# Tuning an antibody against a Sphingomonas DUF6894 protein

The target is a DUF6894 family protein from Sphingomonas: MPRYHFHLESNSGTSGNVGDRELADDATAMHEAGKSADEVLMEELALSRPDPRAVVTVERSDGTKVAVVRANAEIEIFPAG

The starting antibody Fv, with each chain numbered sequentially: VH: EVQLQQSGAELVKPGASVKLSCTASGFTITDLFMHWVKQRPEKGLEWIGRIIAVSGDTKYDPKFQDKATITADTSSNTAYLQLSSLTSEDTAVYYCAGMRNGIMRYWGQGTTLTVSS VL: DIQMTQSPASLSASVGETVTITCRASGNLDGKVAWYQQKQGKSPQLLVYNANVLADGVPSRFSGSGSGTQYSLKINSLQPEDFGSYYCQHTDLDSATFGGGTKLEIK

Co-folded model of the target and the binder:
Amino acid sequence: MPRYHFHLESNSGTSGNVGDRELADDATAMHEAGKSADEVLMEELALSRPDPRAVVTVERSDGTKVAVVRANAEIEIFPAG
Amino acid sequence: EVQLQQSGAELVKPGASVKLSCTASGFTITDLFMHWVKQRPEKGLEWIGRIIAVSGDTKYDPKFQDKATITADTSSNTAYLQLSSLTSEDTAVYYCAGMRNGIMRYWGQGTTLTVSS
Amino acid sequence: DIQMTQSPASLSASVGETVTITCRASGNLDGKVAWYQQKQGKSPQLLVYNANVLADGVPSRFSGSGSGTQYSLKINSLQPEDFGSYYCQHTDLDSATFGGGTKLEIK
């Protein structure tokens, strides 16, 4: 079963390895990366980050880049009176 | 480096209230979910609740809903746990923990609370 | 409303043995499981996150595994410094749930 490395970058200043998993195929790895990015983005939004985003990079163990999942949200704030 | 420094040990009488503190250094508490965890002697870890300091939003385990109040003061970079109507069941070590990206990576040293007549 | 059941509650083993601690959930955790070690008189310390990622500085004799509703922590070649308590944990934005803990005693 292929092994995949997952790396996270977020605006909270957190980056690094967030998974080292044996998965059935690239499609499964991309799905897992998407779930991870969504969870981090939800945390960024709960923390009221001005530029919420999460970037998860997926590589095979041989260094082949499989996917980069970029999740972000746009926040438009209207001044209160 | 991120550190969570908790207030010192407390010895209090039943029926009183106490307010425990957890001060962060190396970051602002608005960058974390701040959790509180109870551990009685020879017992496991029990989650009390958490605060999102930037919004003031709190959630509690139902067992602690009427016992605990979690607050934060962003100007002092400190989270608080207030416990009311103390009984011997409240004797425990209380930890604060900082959560980022779903992981409680930062833990305070713990505060021992003893409730004794 | 996820329930976490950790087993065994206590375990005695000799230095050099391999031990496994199991955590079972009432629902799918999608790999969002952490493991903590707590030595007597100390705060919990993160060992494993996201089911199988070792935290920085954790010896490679520790490993995590599992998916869905069942997760395990394995300690190969048990060392004297490994005694203490171990906890699994699942979190979301609204709550955190710990397993009941496993006390590991070295013979």

All structures and binding effects here are computed predictions, not measurements.

## Trial 1: Heavy F33T

Does heavy F33T weaken or strengthen predicted binding?

Result: It weakens it. In the starting design, F33 in CDR-H1 rests against target A46 and L47, a hydrophobic patch on a helix. Threonine is probably too short and polar to cover that patch, and the variant cannot be confidently placed on the target.

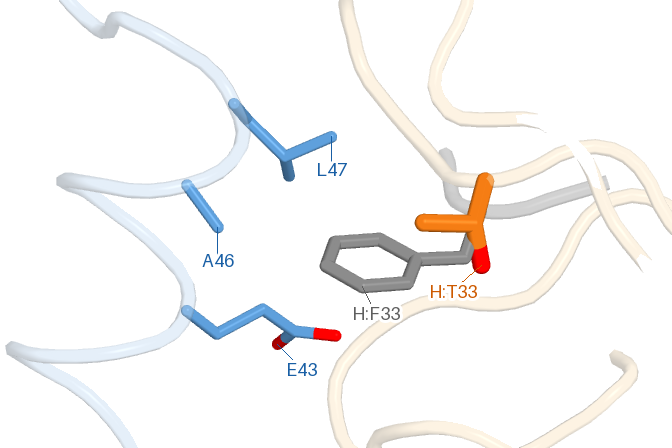
Heavy F33T beside target E43, A46 and L47, with the old side chain gray, the new one orange and target residues blue. In every panel, a dashed line is a polar contact in that particular model; the text follows the consensus of the predictions, so the two can differ.

## Trial 2: Heavy L32G + F33W + I52T

How does predicted affinity change with heavy L32G + F33W + I52T?

Result: It falls, and no reliable binding mode emerges. Heavy L32 only grazes target L47, but F33 and I52 (CDR-H2) both lean on target A46. A bulkier ring, a polar neighbor and a more flexible backbone could each disturb this fit, so no single replacement takes the blame.

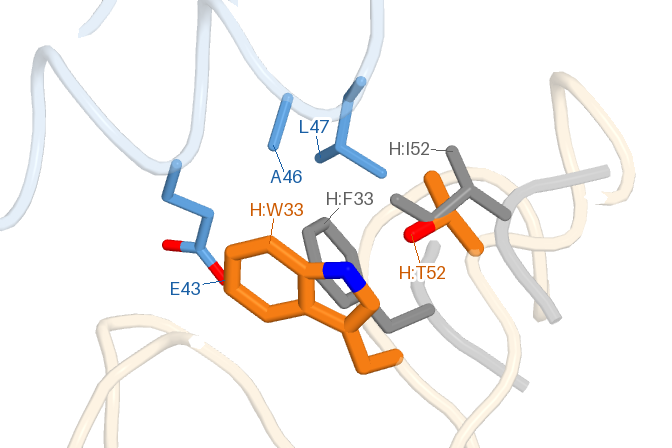
Heavy F33W and I52T near target E43, A46 and L47.

## Trial 3: Heavy F33Q

Might the heavy F33Q variant be expected to bind more poorly?

Result: Yes, poorer binding is expected, again with an uncertain placement. Glutamine reaches farther than threonine, but offers target A46 and L47 a polar amide. Together, these replacements suggest that the patch prefers phenylalanine's flat, nonpolar face.

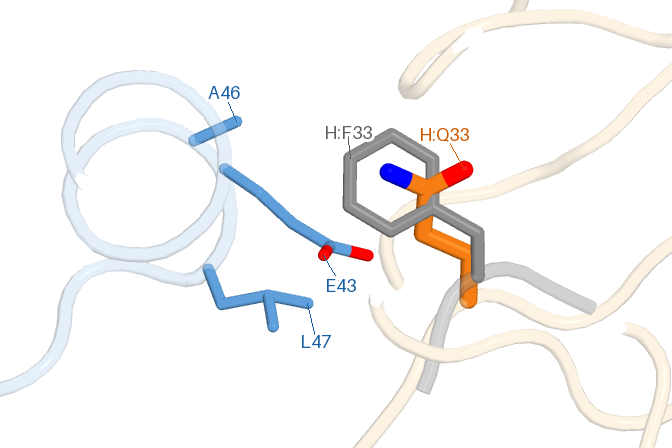
Heavy F33Q near target E43, A46 and L47.

## Trial 4: Light D30I

Is binding predicted to be tighter or looser after light D30I?

Result: Looser. D30 in CDR-L1 forms a salt bridge with target K35, which isoleucine cannot do. Losing that charge pair plausibly explains why the variant finds no convincing position.

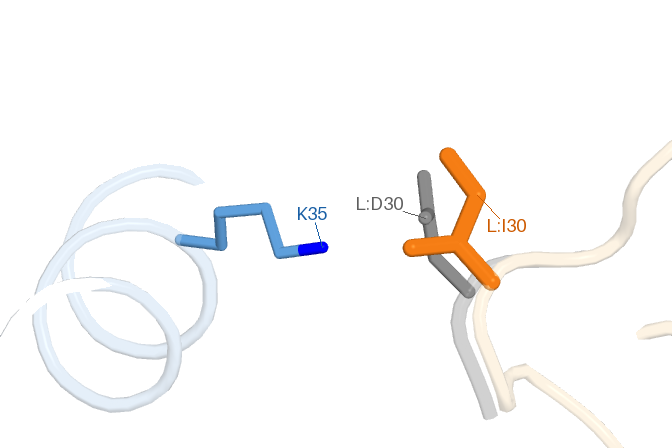
Light D30I, overlaid on the earlier design's pose, near target K35.

## Trial 5: Heavy N101Y

Does heavy N101Y weaken or strengthen modelled binding?

Result: Neither; it holds about steady. N101 in CDR-H3 touches and hydrogen-bonds to target T14. Tyrosine packs against target L8, T14, V40 and E43 and hydrogen-bonds to S10 and E44, keeping the backbone bond to E43. There is evidently room for a ring, though the contacts do not explain why it brings no gain.

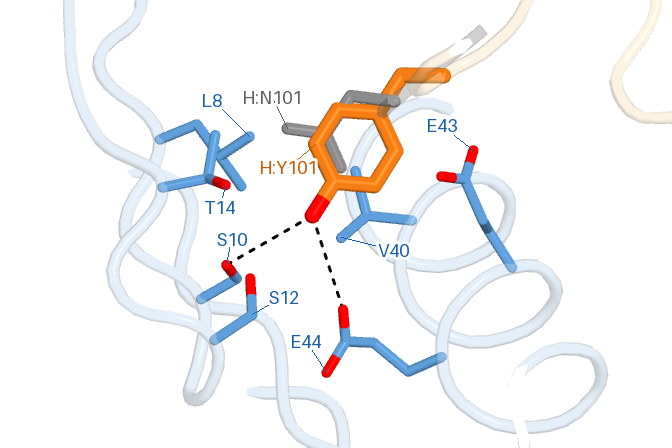
Heavy N101Y among target L8, S10, T14, V40, E43 and E44.

## Trial 6: Heavy I52F + heavy N101Q + light K32N

What happens to predicted affinity with heavy I52F + heavy N101Q + light K32N?

Result: It falls, leaving no dependable model of the complex. Light K32N removes a salt bridge to target E39, heavy I52F adds bulk at target A46, and heavy N101Q lengthens the side chain bonded to target T14. Any of these could be responsible.

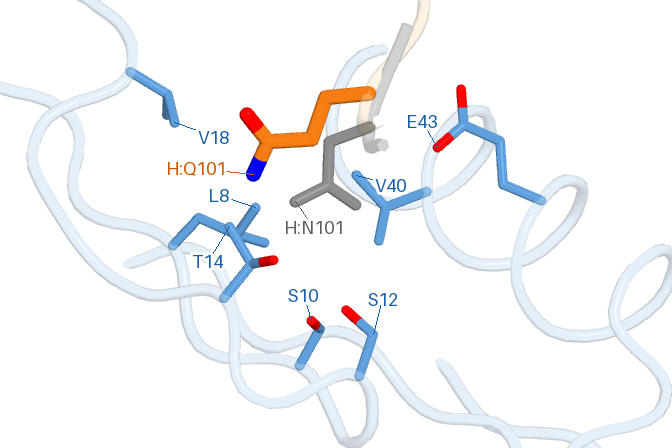
Heavy N101Q, overlaid on the earlier design's pose, near target T14, V40 and E43.

## Trial 7: Light V53Q

Might light V53Q be expected to make binding poorer?

Result: Yes, it should bind less well. V53 in CDR-L2 lies against V18 and G19 on a target strand. A compact hydrophobic group probably suits that surface better than a long polar one, and with glutamine the binding mode becomes uncertain.

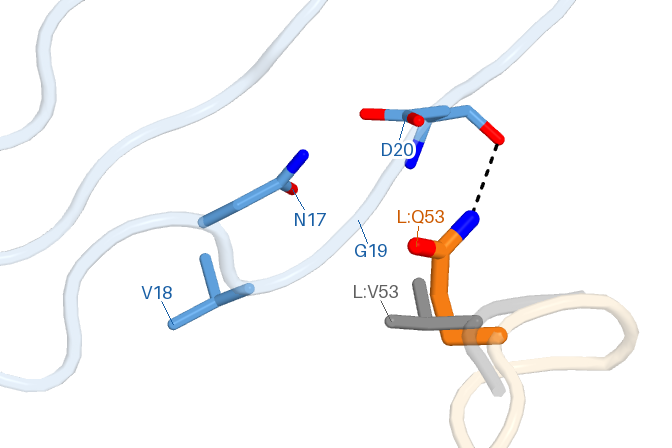
Light V53Q beside target V18 and G19.

## Trial 8: Light L93R

Tighter or looser predicted binding after light L93R?

Result: Neither, really. L93 in CDR-L3 packs against target M42 and E43, and arginine does the same, presumably with its hydrocarbon stem. It gains no salt bridge, while heavy N101 loses touch with target T14 and heavy G102 loses its backbone bond to target E43. The starting design remains the current lead.

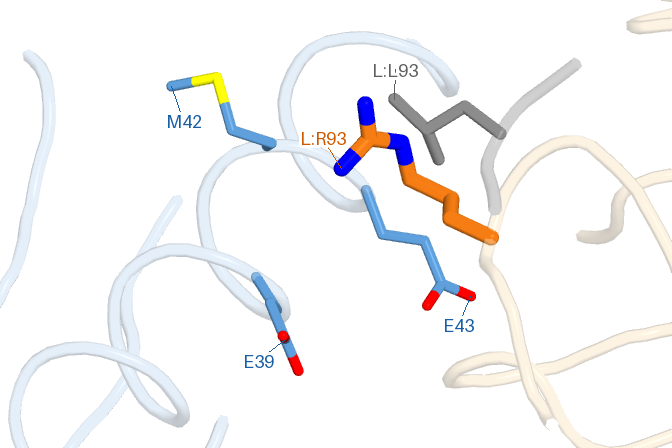
Light L93R near target E39, M42 and E43.

## Trial 9: Light G31Y

Does light G31Y weaken or strengthen computed binding?

Result: It strengthens it greatly. G31 in CDR-L1 makes no lasting contact, whereas tyrosine packs against R21 on a target strand. Aromatic rings pair well with arginine's flat, charged end, which may explain the gain. It comes even though light Y49 loses a bond to the target N17 backbone, light L93 leaves target M42, and light D30 nears the similarly charged target E32. This variant becomes the current lead.

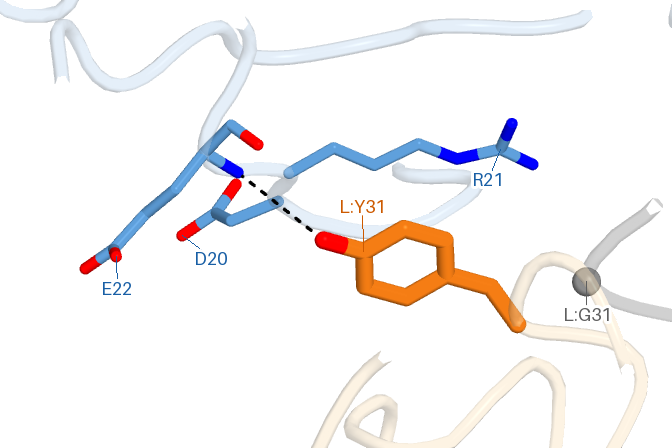
Light G31Y beside target D20, R21 and E22.

## Trial 10: Light K32R

How does predicted affinity respond to light K32R?

Result: It rises. The CDR-L1 lysine forms a salt bridge with target E39. Arginine keeps that, adds one to E32 on the same helix and packs against target K35. Its broad charged group spans both glutamates, apparently outweighing repulsion from nearby target R21 and K35. The current lead now carries light G31Y + K32R.

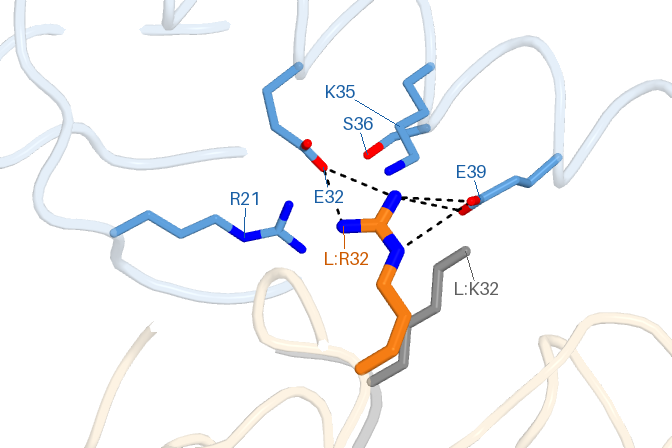
Light K32R among target R21, E32, K35 and E39.

## Trial 11: Heavy G102Y

Might the heavy G102Y variant be expected to bind more poorly?

Result: No; binding should be similar. In the current lead, G102 in CDR-H3 just brushes target E43. Tyrosine packs on target E39, bonds to its backbone and uses its own backbone to bond to E43. Heavy R100 also gains salt bridges to target E43 and E44.

Losses may offset this: heavy F33 slips off target A46, and hydrogen bonds vanish between heavy D31 and target R49, and between light Y31 and target E22. Glycine stays.

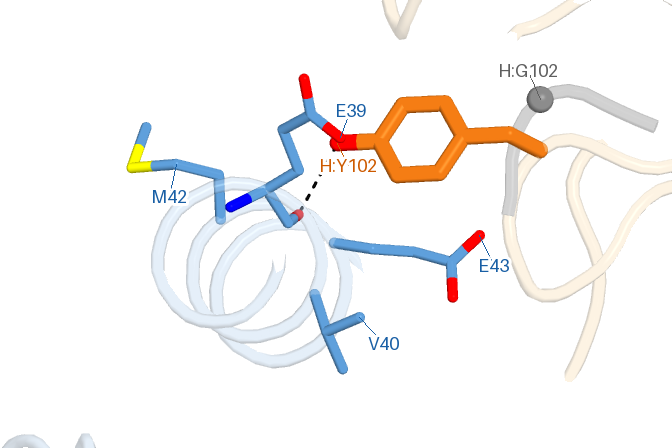
Heavy G102Y near target E39, V40 and E43.

## Trial 12: Heavy L32V + heavy G102Y + light T91V

Tighter or looser modelled binding after heavy L32V + heavy G102Y + light T91V?

Result: About the same, so none is kept. Heavy Y102 again engages target E39 and E43, with the same losses elsewhere. Heavy position 32 still only skims target L47, and light position 91 in CDR-L3 makes no steady contact as either residue.

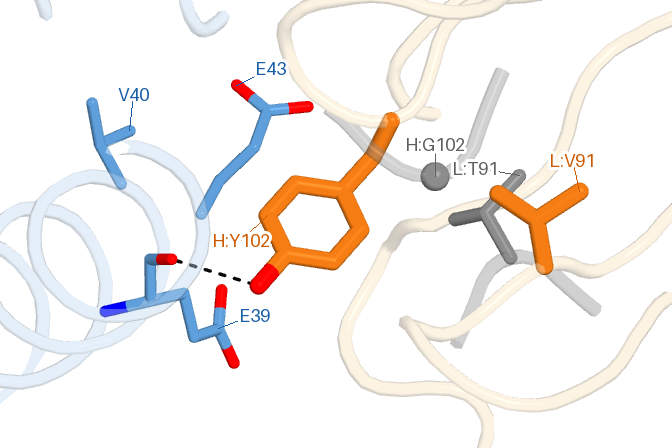
Heavy G102Y and light T91V with target E39, V40 and E43.

## Trial 13: Heavy L32V

Does heavy L32V alone weaken or strengthen predicted binding?

Result: Neither. Leucine and valine both hardly reach target L47, so shortening the side chain probably costs little. Elsewhere, heavy R100 gains a hydrogen bond to target S12 and light L93 shifts from target E43 to E39. The current lead is unchanged.

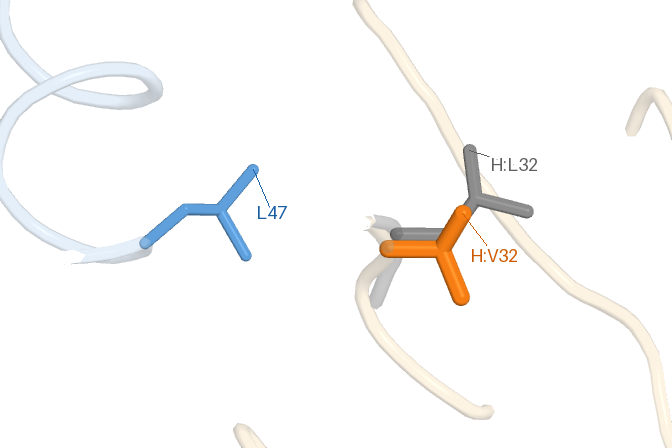
Heavy L32V near target L47.

## Trial 14: Heavy R100Q + light Y31W + light R32D

How does predicted affinity change with heavy R100Q + light Y31W + light R32D?

Result: It falls sharply, with no trustworthy placement. Light R32D is the likeliest suspect, putting a negative charge where arginine pairs with target E32 and E39. But light Y31W also removes the hydroxyl near the target E22 backbone, and heavy R100Q removes a positive charge near target R49. Their effects cannot be separated.

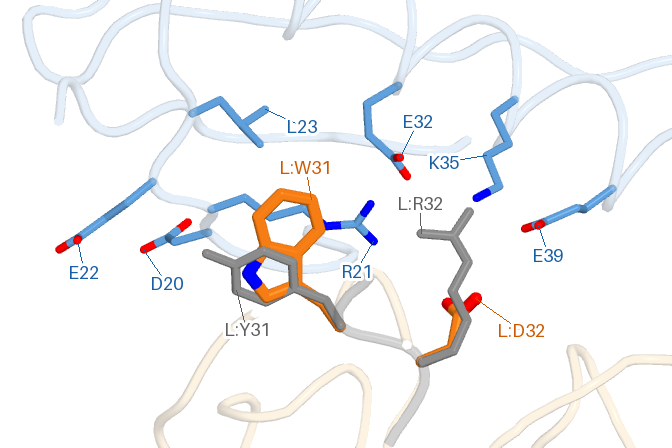
Light R32D and Y31W, overlaid on the earlier design's pose, near target R21, E22, E32 and E39.

## Trial 15: Light Y31R

Might light Y31R be expected to make binding poorer?

Result: Yes, much poorer binding is expected. Tyrosine packs on target R21 and hydrogen-bonds to the E22 backbone. Arginine still touches R21 and bonds to the target D20 backbone instead, but sets positive charge against positive charge. Light R32 also loses its salt bridge to target E32. Reaching R21 seems insufficient unless the chemistry suits it.

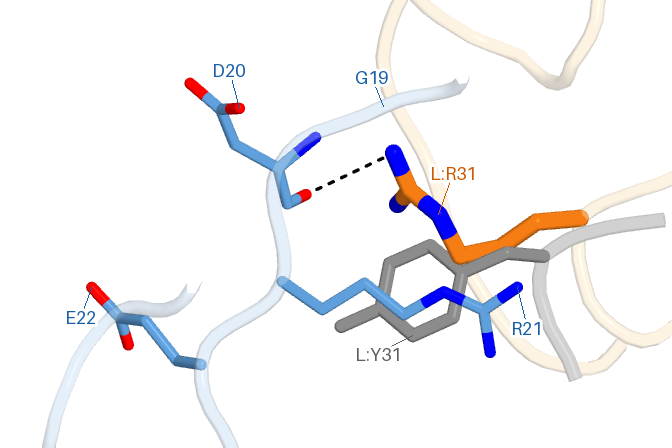
Light Y31R beside target D20, R21 and E22.

## Trial 16: Heavy T30A

Tighter or looser computed binding after heavy T30A?

Result: Neither, really. This CDR-H1 position has only glancing contact with target L47 before and after, so its side chain probably contributes little. Heavy G102 regains its backbone bond to target E43, while heavy V54 leaves target S48. Threonine stays.

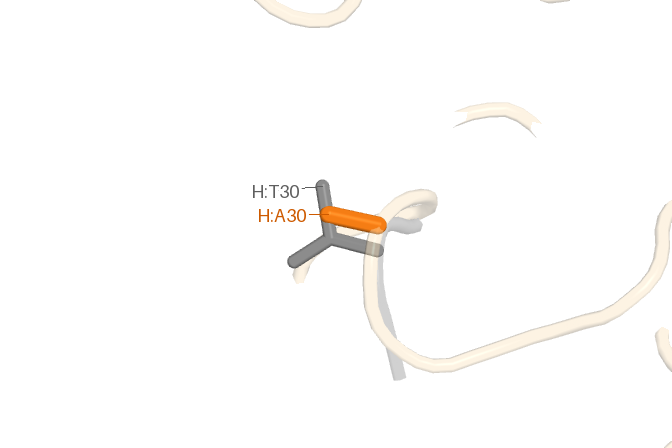
Heavy T30A, with no target residue close enough to draw.

## Trial 17: Light N52T

Does light N52T weaken or strengthen predicted binding?

Result: Neither; it is steady. N52 in CDR-L2 hydrogen-bonds to the target D20 backbone, which threonine scarcely reaches. The bond appears dispensable, perhaps because water can take its place. The current lead keeps asparagine.

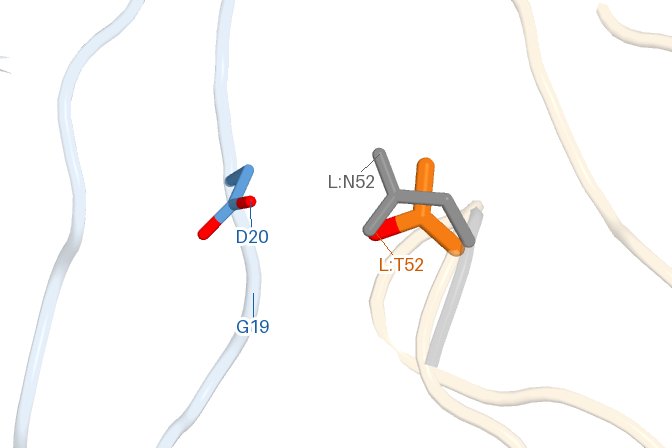
Light N52T near target G19 and D20.

## Trial 18: Heavy R100S + N101L + R105I

What happens to predicted affinity with heavy R100S + N101L + R105I?

Result: It rises, and all these CDR-H3 replacements are kept. R100S removes a positive charge near target R49 and adds a hydrogen bond to target E43. L101 keeps the backbone bond to E43 and adds packing against target V40 and E43. Position 105 has no steady contact either way. Less repulsion and more hydrophobic packing may both help, but no replacement is tested alone, and tyrosine's similar packing at 101 brought no gain.

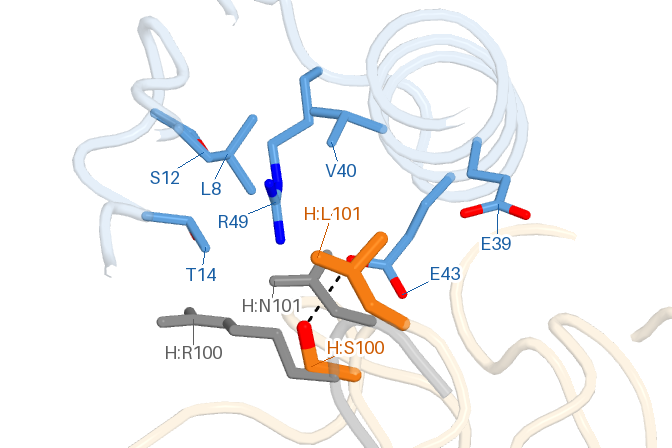
Heavy N101L and R100S near target V40, E43 and R49.

## What this target wants

The best design combines light G31Y + K32R with heavy R100S + N101L + R105I. It is predicted to bind far better than the starting antibody, with a confidently modelled interface.

Its sequence: VH: EVQLQQSGAELVKPGASVKLSCTASGFTITDLFMHWVKQRPEKGLEWIGRIIAVSGDTKYDPKFQDKATITADTSSNTAYLQLSSLTSEDTAVYYCAGMSLGIMIYWGQGTTLTVSS VL: DIQMTQSPASLSASVGETVTITCRASGNLDYRVAWYQQKQGKSPQLLVYNANVLADGVPSRFSGSGSGTQYSLKINSLQPEDFGSYYCQHTDLDSATFGGGTKLEIK

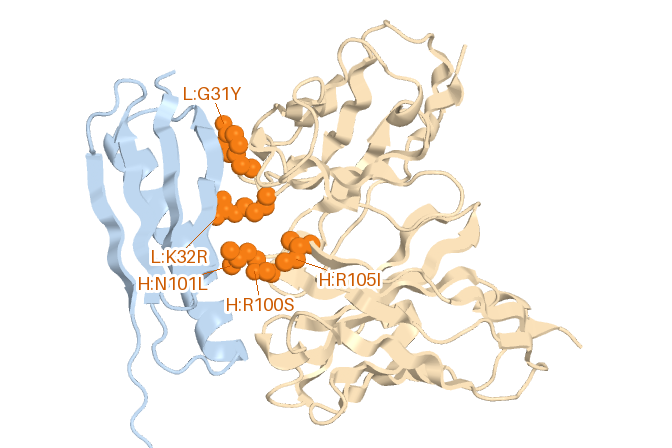
The final complex, with the target pale blue, the binder pale orange and side chains that differ from the start as orange spheres.

The predictions favor a closely matched CDR-L1: aspartate at light 30 for target K35, tyrosine at light 31 against target R21, and arginine at light 32 spanning target E32 and E39. They also favor nonpolar side chains, with phenylalanine at heavy 33 over target A46 and L47, and valine at light 53, which starts out against target V18 and G19. In CDR-H3, serine at heavy 100 and leucine at heavy 101 suit target E43 and V40, though the evidence covers only their combination with heavy I105.

The predictions argue against polar residues at heavy 33 or light 53, losing the acid at light 30, positive charge at light 31, and probably negative charge at light 32. Heavy 30, 32 and 102 and light 52 and 93 accept the single replacements tried with little predicted change, even where new contacts form.